# Mutating a minibinder against an Entotheonella PqqD family protein

A tyrosine on a β-strand is the landmark of this site, surrounded by loop and helix residues of the starting binder. The target is a PqqD family protein from Entotheonella, possibly a single domain of it, and the binder has 64 residues.

Target sequence: MKNETFILQPESRLCRSDRILTQQADDTMILLSIHSGQYYELNEVGHCVWELCDGTKRVDEMIAMVCATYEAPAEVIRADVMTLLQDLIEEKLLFLAEVP

Starting binder sequence: SSLEPFAENDTRRNSIKPIRPDELSKEELIRLIYILEQFIKNADDPEDLERARKFLAEVKANLQ

Co-folded model of the target and the binder:
């Protein structure tokens, strides 16, 4: 059973950490976390989602944009995007946007 | 632009994975050195600078 301690809501907005350096590699993106000293690789879908996380888009909007970009059933895309976003938050690469 | 196919294996795997610096190409390491050097030049936080300098040393070590 997955604990719901940080379950994203459809209306949540996410920001990329400003302590992450990025480098485009051929069909992937390399992320470098200054805080953790970790190197990460994003595949094409991960890169697409990463670029959407600019603090201005709700999770449900991001899912819709991925659905418009890729041919797959919407429920599959939703599940995969939600999993990816939760992974990115767990790694401290994304944060919930603060409401002023 | 046309719709892009969703990679069937990518839909069931994490789209992010940790990697080691020895998995990076020489070109990627050189570009990371540049990016880290720019970060160090512009950073004000002493903790960020310390971590970034250690990171730079590690990347440079893998270039050799």

All structures are computed, as is every verdict on whether binding strengthens, weakens or holds; nothing is measured.

The landmark is target Tyr39. A short binder strand runs beside it, with backbone hydrogen bonds reaching from target Tyr39 through Glu41 to Asn43, while two binder helices cover target Leu21, Leu32 and Ile34. Each round mutates the reference, the best design so far, and is compared with it.

## Round 1: position 55

Mutating binder phenylalanine 55 to methionine gives stronger predicted binding. This second-helix residue keeps its contacts with target Leu32, Ile34, Gly37 and Tyr39, adds Ser33, and gains a backbone hydrogen bond to Tyr39. A flexible hydrophobic chain probably fits this surface better than a rigid ring. Met55 enters the reference.

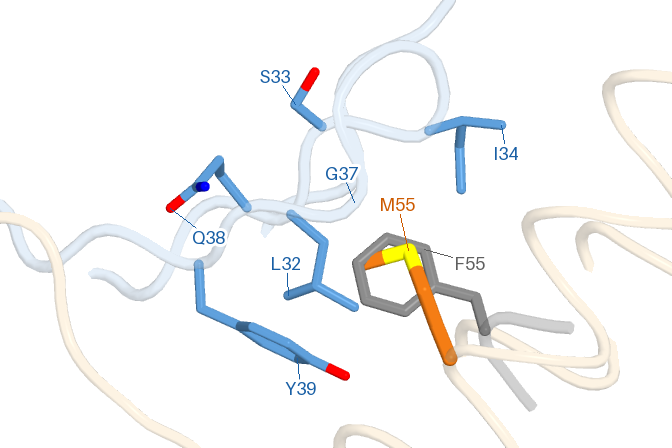
Phenylalanine 55 to methionine near target Leu32, Ile34 and Tyr39, with the old side chain gray, the new one orange and target residues blue. Here and below, any dashes link polar atoms that lie close in one sampled model; the discussion ignores those that don't recur across predictions.

## Round 2: positions 14 and 59

With binder asparagine 14 to leucine and valine 59 to tryptophan, predicted binding is far weaker. In the loop, Leu14 trades a hydrogen bond to target Asn43 for contact with Tyr40, Leu42, Asp87 and Leu88. In the second helix, Trp59 meets target Leu32 instead of Tyr39. The pose shifts, and binder Ser15 loses its backbone bond to target Asn43. Either mutation could be unsettling the strand pairing, and both are dropped.

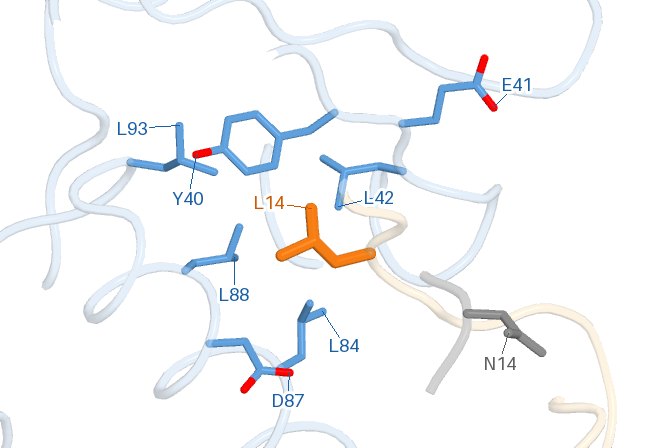
Asparagine 14 to leucine near target Tyr40, Leu42 and Leu88, with the old binder laid onto the new pose.

## Round 3: positions 15 and 48

Binder serine 15 to glycine and aspartate 48 to leucine leave predicted binding about the same. Gly15 keeps the loop's backbone bond to target Asn43 but no longer reaches Leu84. Leu48, in the second helix, still touches target Arg19 and Ile34 but cannot form the salt bridge to Arg19. That bridge seems dispensable, unless new contacts nearby compensate. The reference stands.

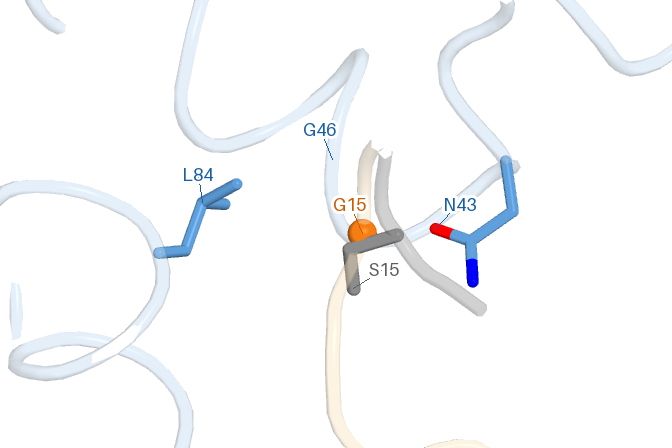
Serine 15 to glycine beside target Asn43, Gly46 and Leu84.

## Round 4: positions 6 and 19

Predicted binding is much weaker after binder phenylalanine 6 to tyrosine and isoleucine 19 to asparagine, both in loops. Tyr6 stays near target Tyr70 and Ile77, loses Val76, gains Val45 and Ala72, and hydrogen-bonds to Asp80. Asn19 remains at target Tyr39 but gives up Tyr40 and Glu41, and binder Ser15 again detaches from target Asn43. Added polarity at either position may disrupt the packing. Neither mutation is kept.

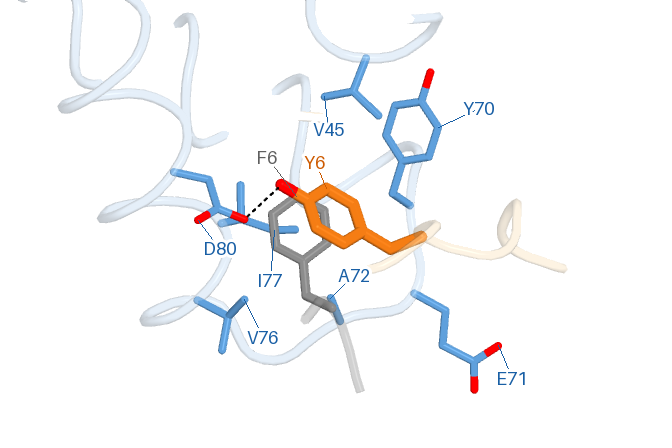
Phenylalanine 6 to tyrosine near target Val45, Tyr70 and Asp80, with the old binder laid onto the new pose.

## Round 5: positions 17 and 55

Binder lysine 17 to aspartate, together with methionine 55 to glutamine, makes predicted binding far weaker. Strand residue 17 loses its salt bridge and backbone bond to target Glu41, plausibly because like charges repel. Gln55 hydrogen-bonds to the backbone of target Ser33 and Gly37 but leaves Tyr39. Binder Ser15 also loses target Asn43. The blame cannot be divided, and both mutations are discarded.

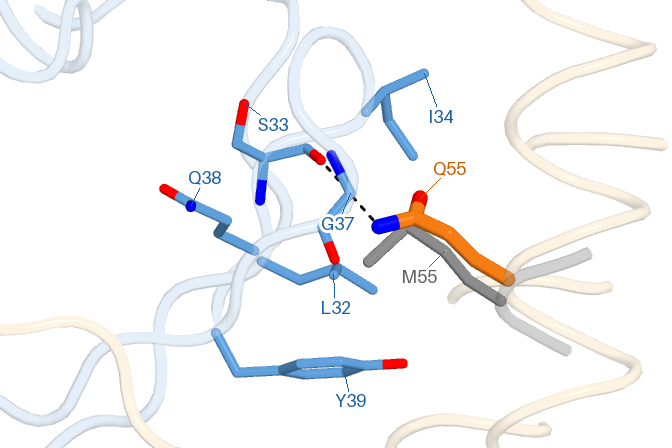
Methionine 55 to glutamine among target Ser33, Gly37 and Tyr39.

## Round 6: positions 14 and 17

Binder asparagine 14 to arginine and lysine 17 to arginine yield stronger predicted binding. Arg14 exchanges the hydrogen bond to target Asn43 for a salt bridge with Asp87, and binder Ser15 adds a hydrogen bond to that asparagine. Arg17 preserves the backbone pairing and salt bridge with target Glu41. Positive charge likely suits these acidic neighbours, though neither mutation is tested alone. Both join the reference.

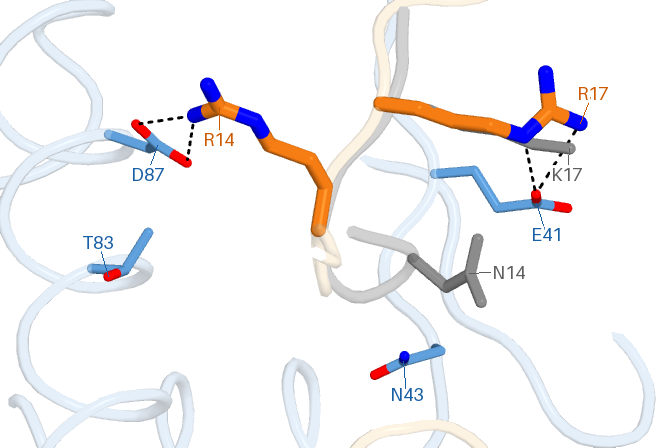
Lysine 17 to arginine and asparagine 14 to arginine near target Glu41, Asn43 and Asp87.

## Round 7: positions 15 and 51

After binder serine 15 to methionine and arginine 51 to methionine, predicted binding is stronger. Met15 retains the backbone bond to target Asn43 and the contact with Leu84, and extends to Val45, Gly46 and Asp80. In the second helix, Met51 gives up a hydrogen bond to the target His35 backbone and lies against Ile34, Ser36 and Gly37. Broader nonpolar packing at either position could explain the gain. Both are carried forward.

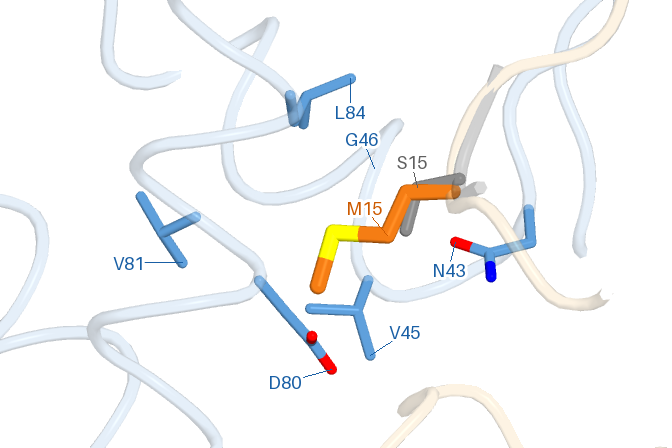
Serine 15 to methionine among target Asn43, Val45, Asp80 and Leu84.

## Round 8: positions 15 and 16

Binder methionine 15 to isoleucine with isoleucine 16 to phenylalanine has little effect on predicted binding. The shorter Ile15 loses target Val45 and Gly46 but holds the backbone bond to Asn43. On the strand, Phe16 keeps target Tyr40, Leu42 and Leu84 and adds Asp87, Leu88, Glu91 and Leu93. The reference is retained.

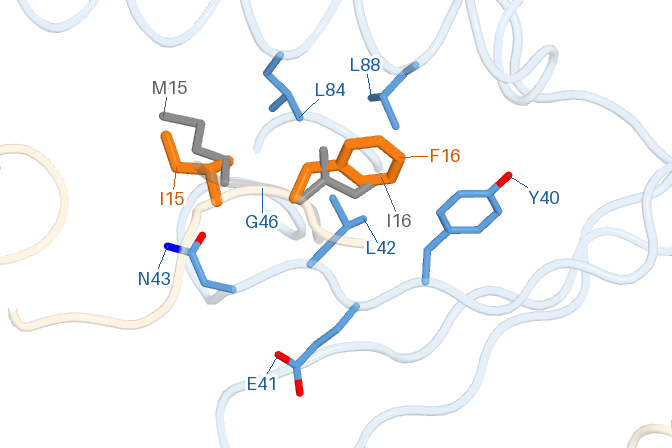
Isoleucine 16 to phenylalanine and methionine 15 to isoleucine near target Tyr40, Leu42 and Leu84.

## Round 9: positions 16 and 35

Predicted binding holds steady with binder isoleucine 16 to phenylalanine and isoleucine 35 to leucine. Phe16 makes the same wider contacts. Leu35, in the first helix, touches target Leu21 as its isomer does, although binder Leu36 loses that contact. Neither mutation is adopted.

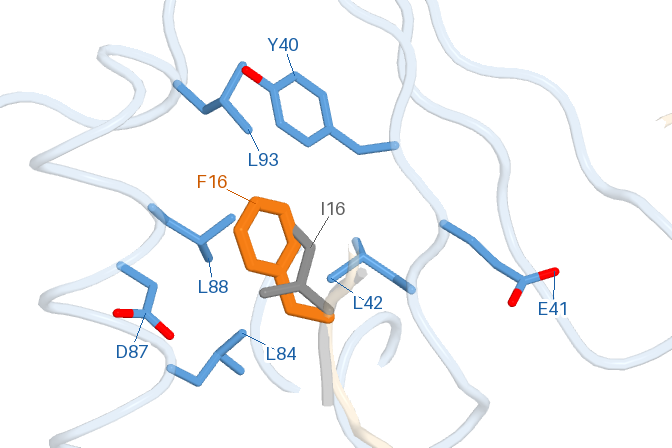
Isoleucine 16 to phenylalanine near target Tyr40, Leu88 and Leu93.

## Round 10: positions 1 and 39

Mutating binder serine 1 to arginine and phenylalanine 39 to isoleucine leaves predicted binding much weaker. The terminal residue, which grazes target Thr28 as serine, now brushes Thr69, Tyr70 and Glu71. In the first helix, Ile39 keeps target Leu21 but loses Ile34, while binder Leu32 and Leu36 lose target Ile30 and Leu21, respectively. These modest changes do not clearly explain so large a drop. The pair is rejected.

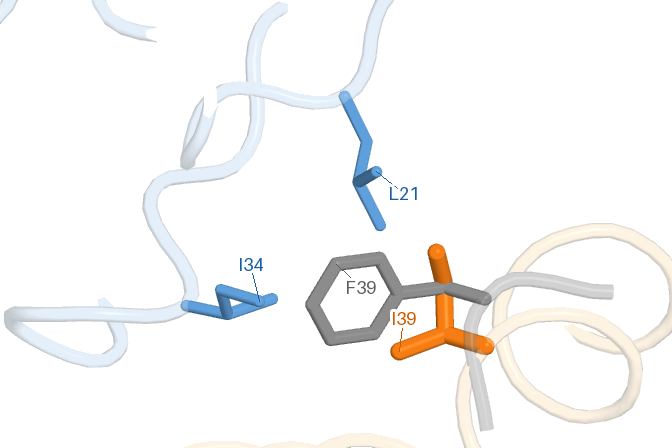
Phenylalanine 39 to isoleucine beside target Leu21 and Ile34.

## Round 11: positions 3 and 16

Binder leucine 3 to lysine and isoleucine 16 to phenylalanine leave predicted binding essentially unchanged. Loop residue 3, previously without a lasting contact, now touches target Glu71 but forms no salt bridge. Phe16 again reaches target Leu88 and Leu93. The reference remains.

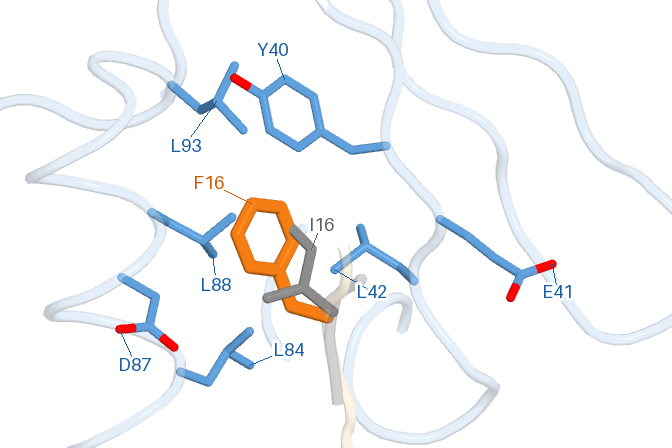
Isoleucine 16 to phenylalanine beside target Leu42, Leu84 and Leu88.

## Round 12: position 16

On its own, binder isoleucine 16 to phenylalanine gives about the same predicted binding. The ring again spreads from target Tyr40 to Leu93, while binder Met15 loses target Gly46 and binder Leu36 loses target Leu21. Isoleucine apparently supplies enough hydrophobic packing already, and it stays.

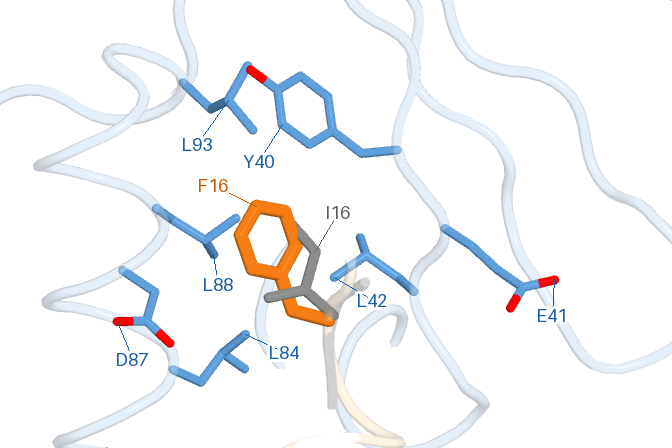
Isoleucine 16 to phenylalanine among target Tyr40, Leu42 and Leu93.

## Round 13: position 19

Predicted binding is preserved by binder isoleucine 19 to valine. The smaller residue loses target Glu41 but keeps the backbone bond to Tyr39 and the contacts with Tyr39 and Tyr40. A branched nonpolar side chain of either size seems adequate. The reference keeps Ile19.

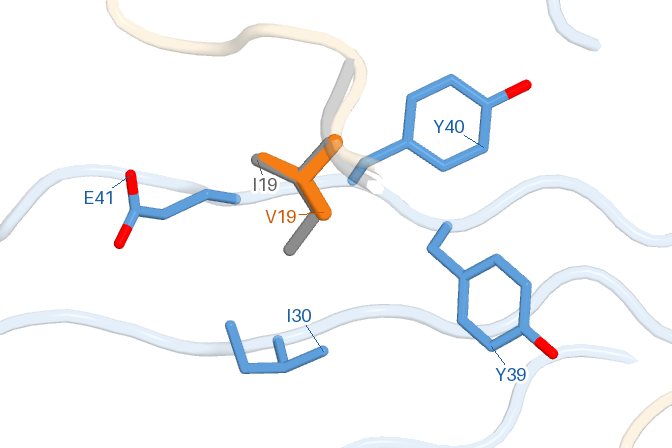
Isoleucine 19 to valine near target Tyr39, Tyr40 and Glu41.

## Round 14: positions 4 and 28

Binder glutamate 4 to lysine and glutamate 28 to leucine make no real difference to predicted binding. Loop residue 4, previously unengaged, gains a salt bridge to target Glu44, backbone bonds to Thr69 and Glu71, and contact with Tyr70. First-helix residue 28 switches from target Ile30 to Ala25. The new contacts bring no net benefit, and neither mutation is kept.

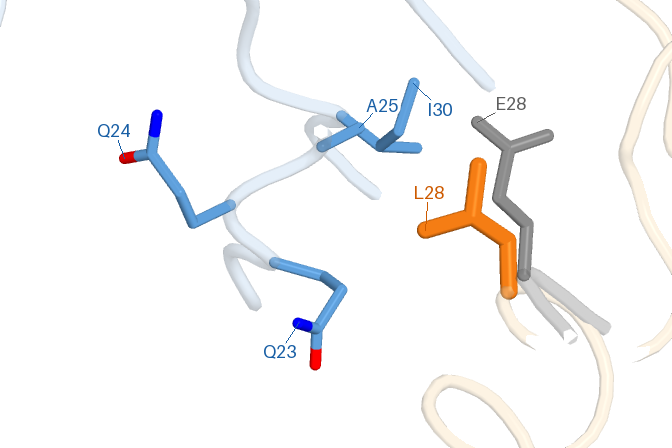
Glutamate 28 to leucine near target Gln23, Ala25 and Ile30.

## Round 15: position 21

Binder proline 21 to arginine results in weaker predicted binding. Both residues touch target Tyr39, but binder Arg20 loses that contact, and binder Leu32 moves from target Gln23 and Ile30 to Tyr39. Proline's rigidity probably helps this loop position the first helix. Pro21 stays.

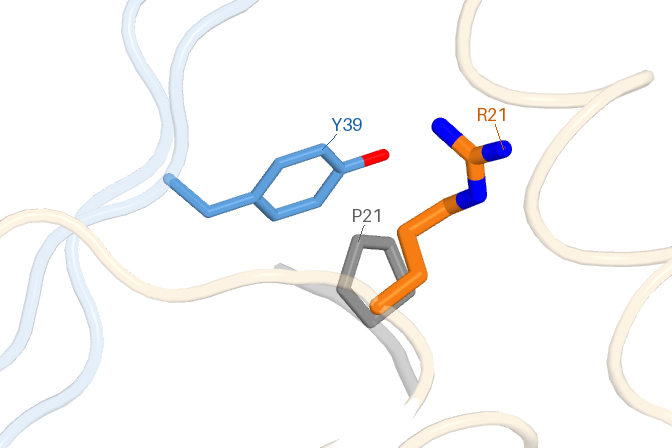
Proline 21 to arginine beside target Tyr39.

## Round 16: positions 14 and 39

With binder arginine 14 to serine and phenylalanine 39 to serine, predicted binding is about the same. Ser14 replaces the salt bridge to target Asp87 with a backbone hydrogen bond to Asn43. Ser39 keeps target Leu21 and loses Ile34. Neither the bridge nor the ring appears essential, so losing the ring is unlikely by itself to explain round 10. The reference is unchanged.

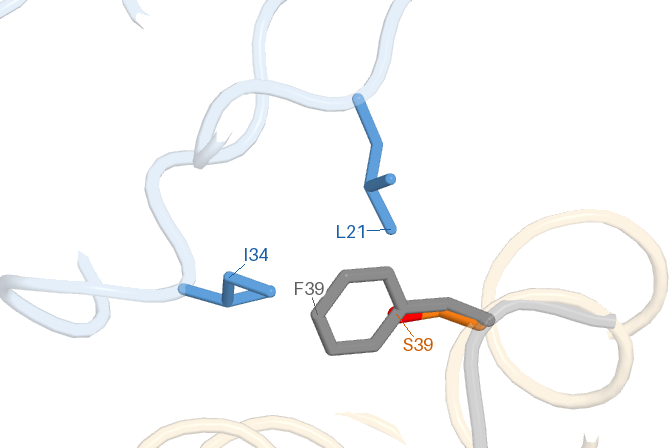
Phenylalanine 39 to serine beside target Leu21 and Ile34.

## What the predictions favor

The best design is the one from round 7, carrying Arg14, Met15, Arg17, Met51 and Met55. Its modelled interface is confident, and its predicted binding is far stronger than that of the starting binder.

Final binder sequence: SSLEPFAENDTRRRMIRPIRPDELSKEELIRLIYILEQFIKNADDPEDLEMARKMLAEVKANLQ

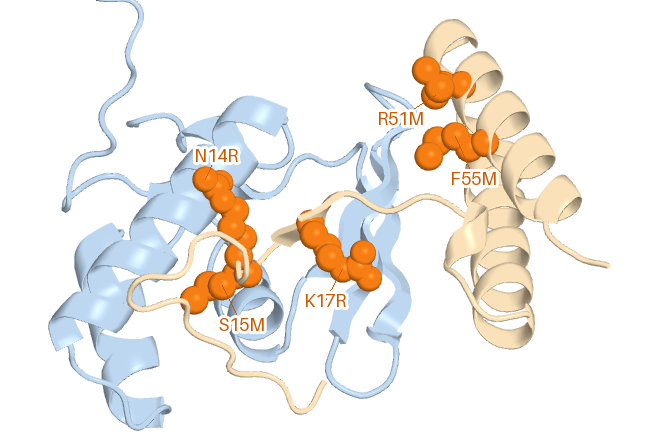
The final complex, with the target pale blue, the binder pale orange and side chains that differ from the start as orange spheres.

The predictions favor intact backbone pairing of binder residues 15, 17 and 19 with target Asn43, Glu41 and Tyr39. Binder position 17 appears to need a positive side chain facing Glu41, whereas arginine at 14 seems optional.

Nonpolar residues suit the surrounding surfaces. Binder Phe6 sits by target Tyr70 and Ile77, methionine or isoleucine at 15 by Leu84, isoleucine or phenylalanine at 16 by Tyr40 and Leu42, and isoleucine or valine at 19 by Tyr39. Binder Met55 and Met51 cover the target stretch from Leu32 to Tyr39, and only Met55 has a gain shown in isolation.

The models argue against replacing binder Pro21 with arginine. They also disfavor the binder pairs Leu14 with Trp59, Tyr6 with Asn19, Asp17 with Gln55, and Arg1 with Ile39, without showing which member is responsible. The first three pairs all break the backbone bond to target Asn43, so the predictions favor protecting that pairing over simply adding contacts.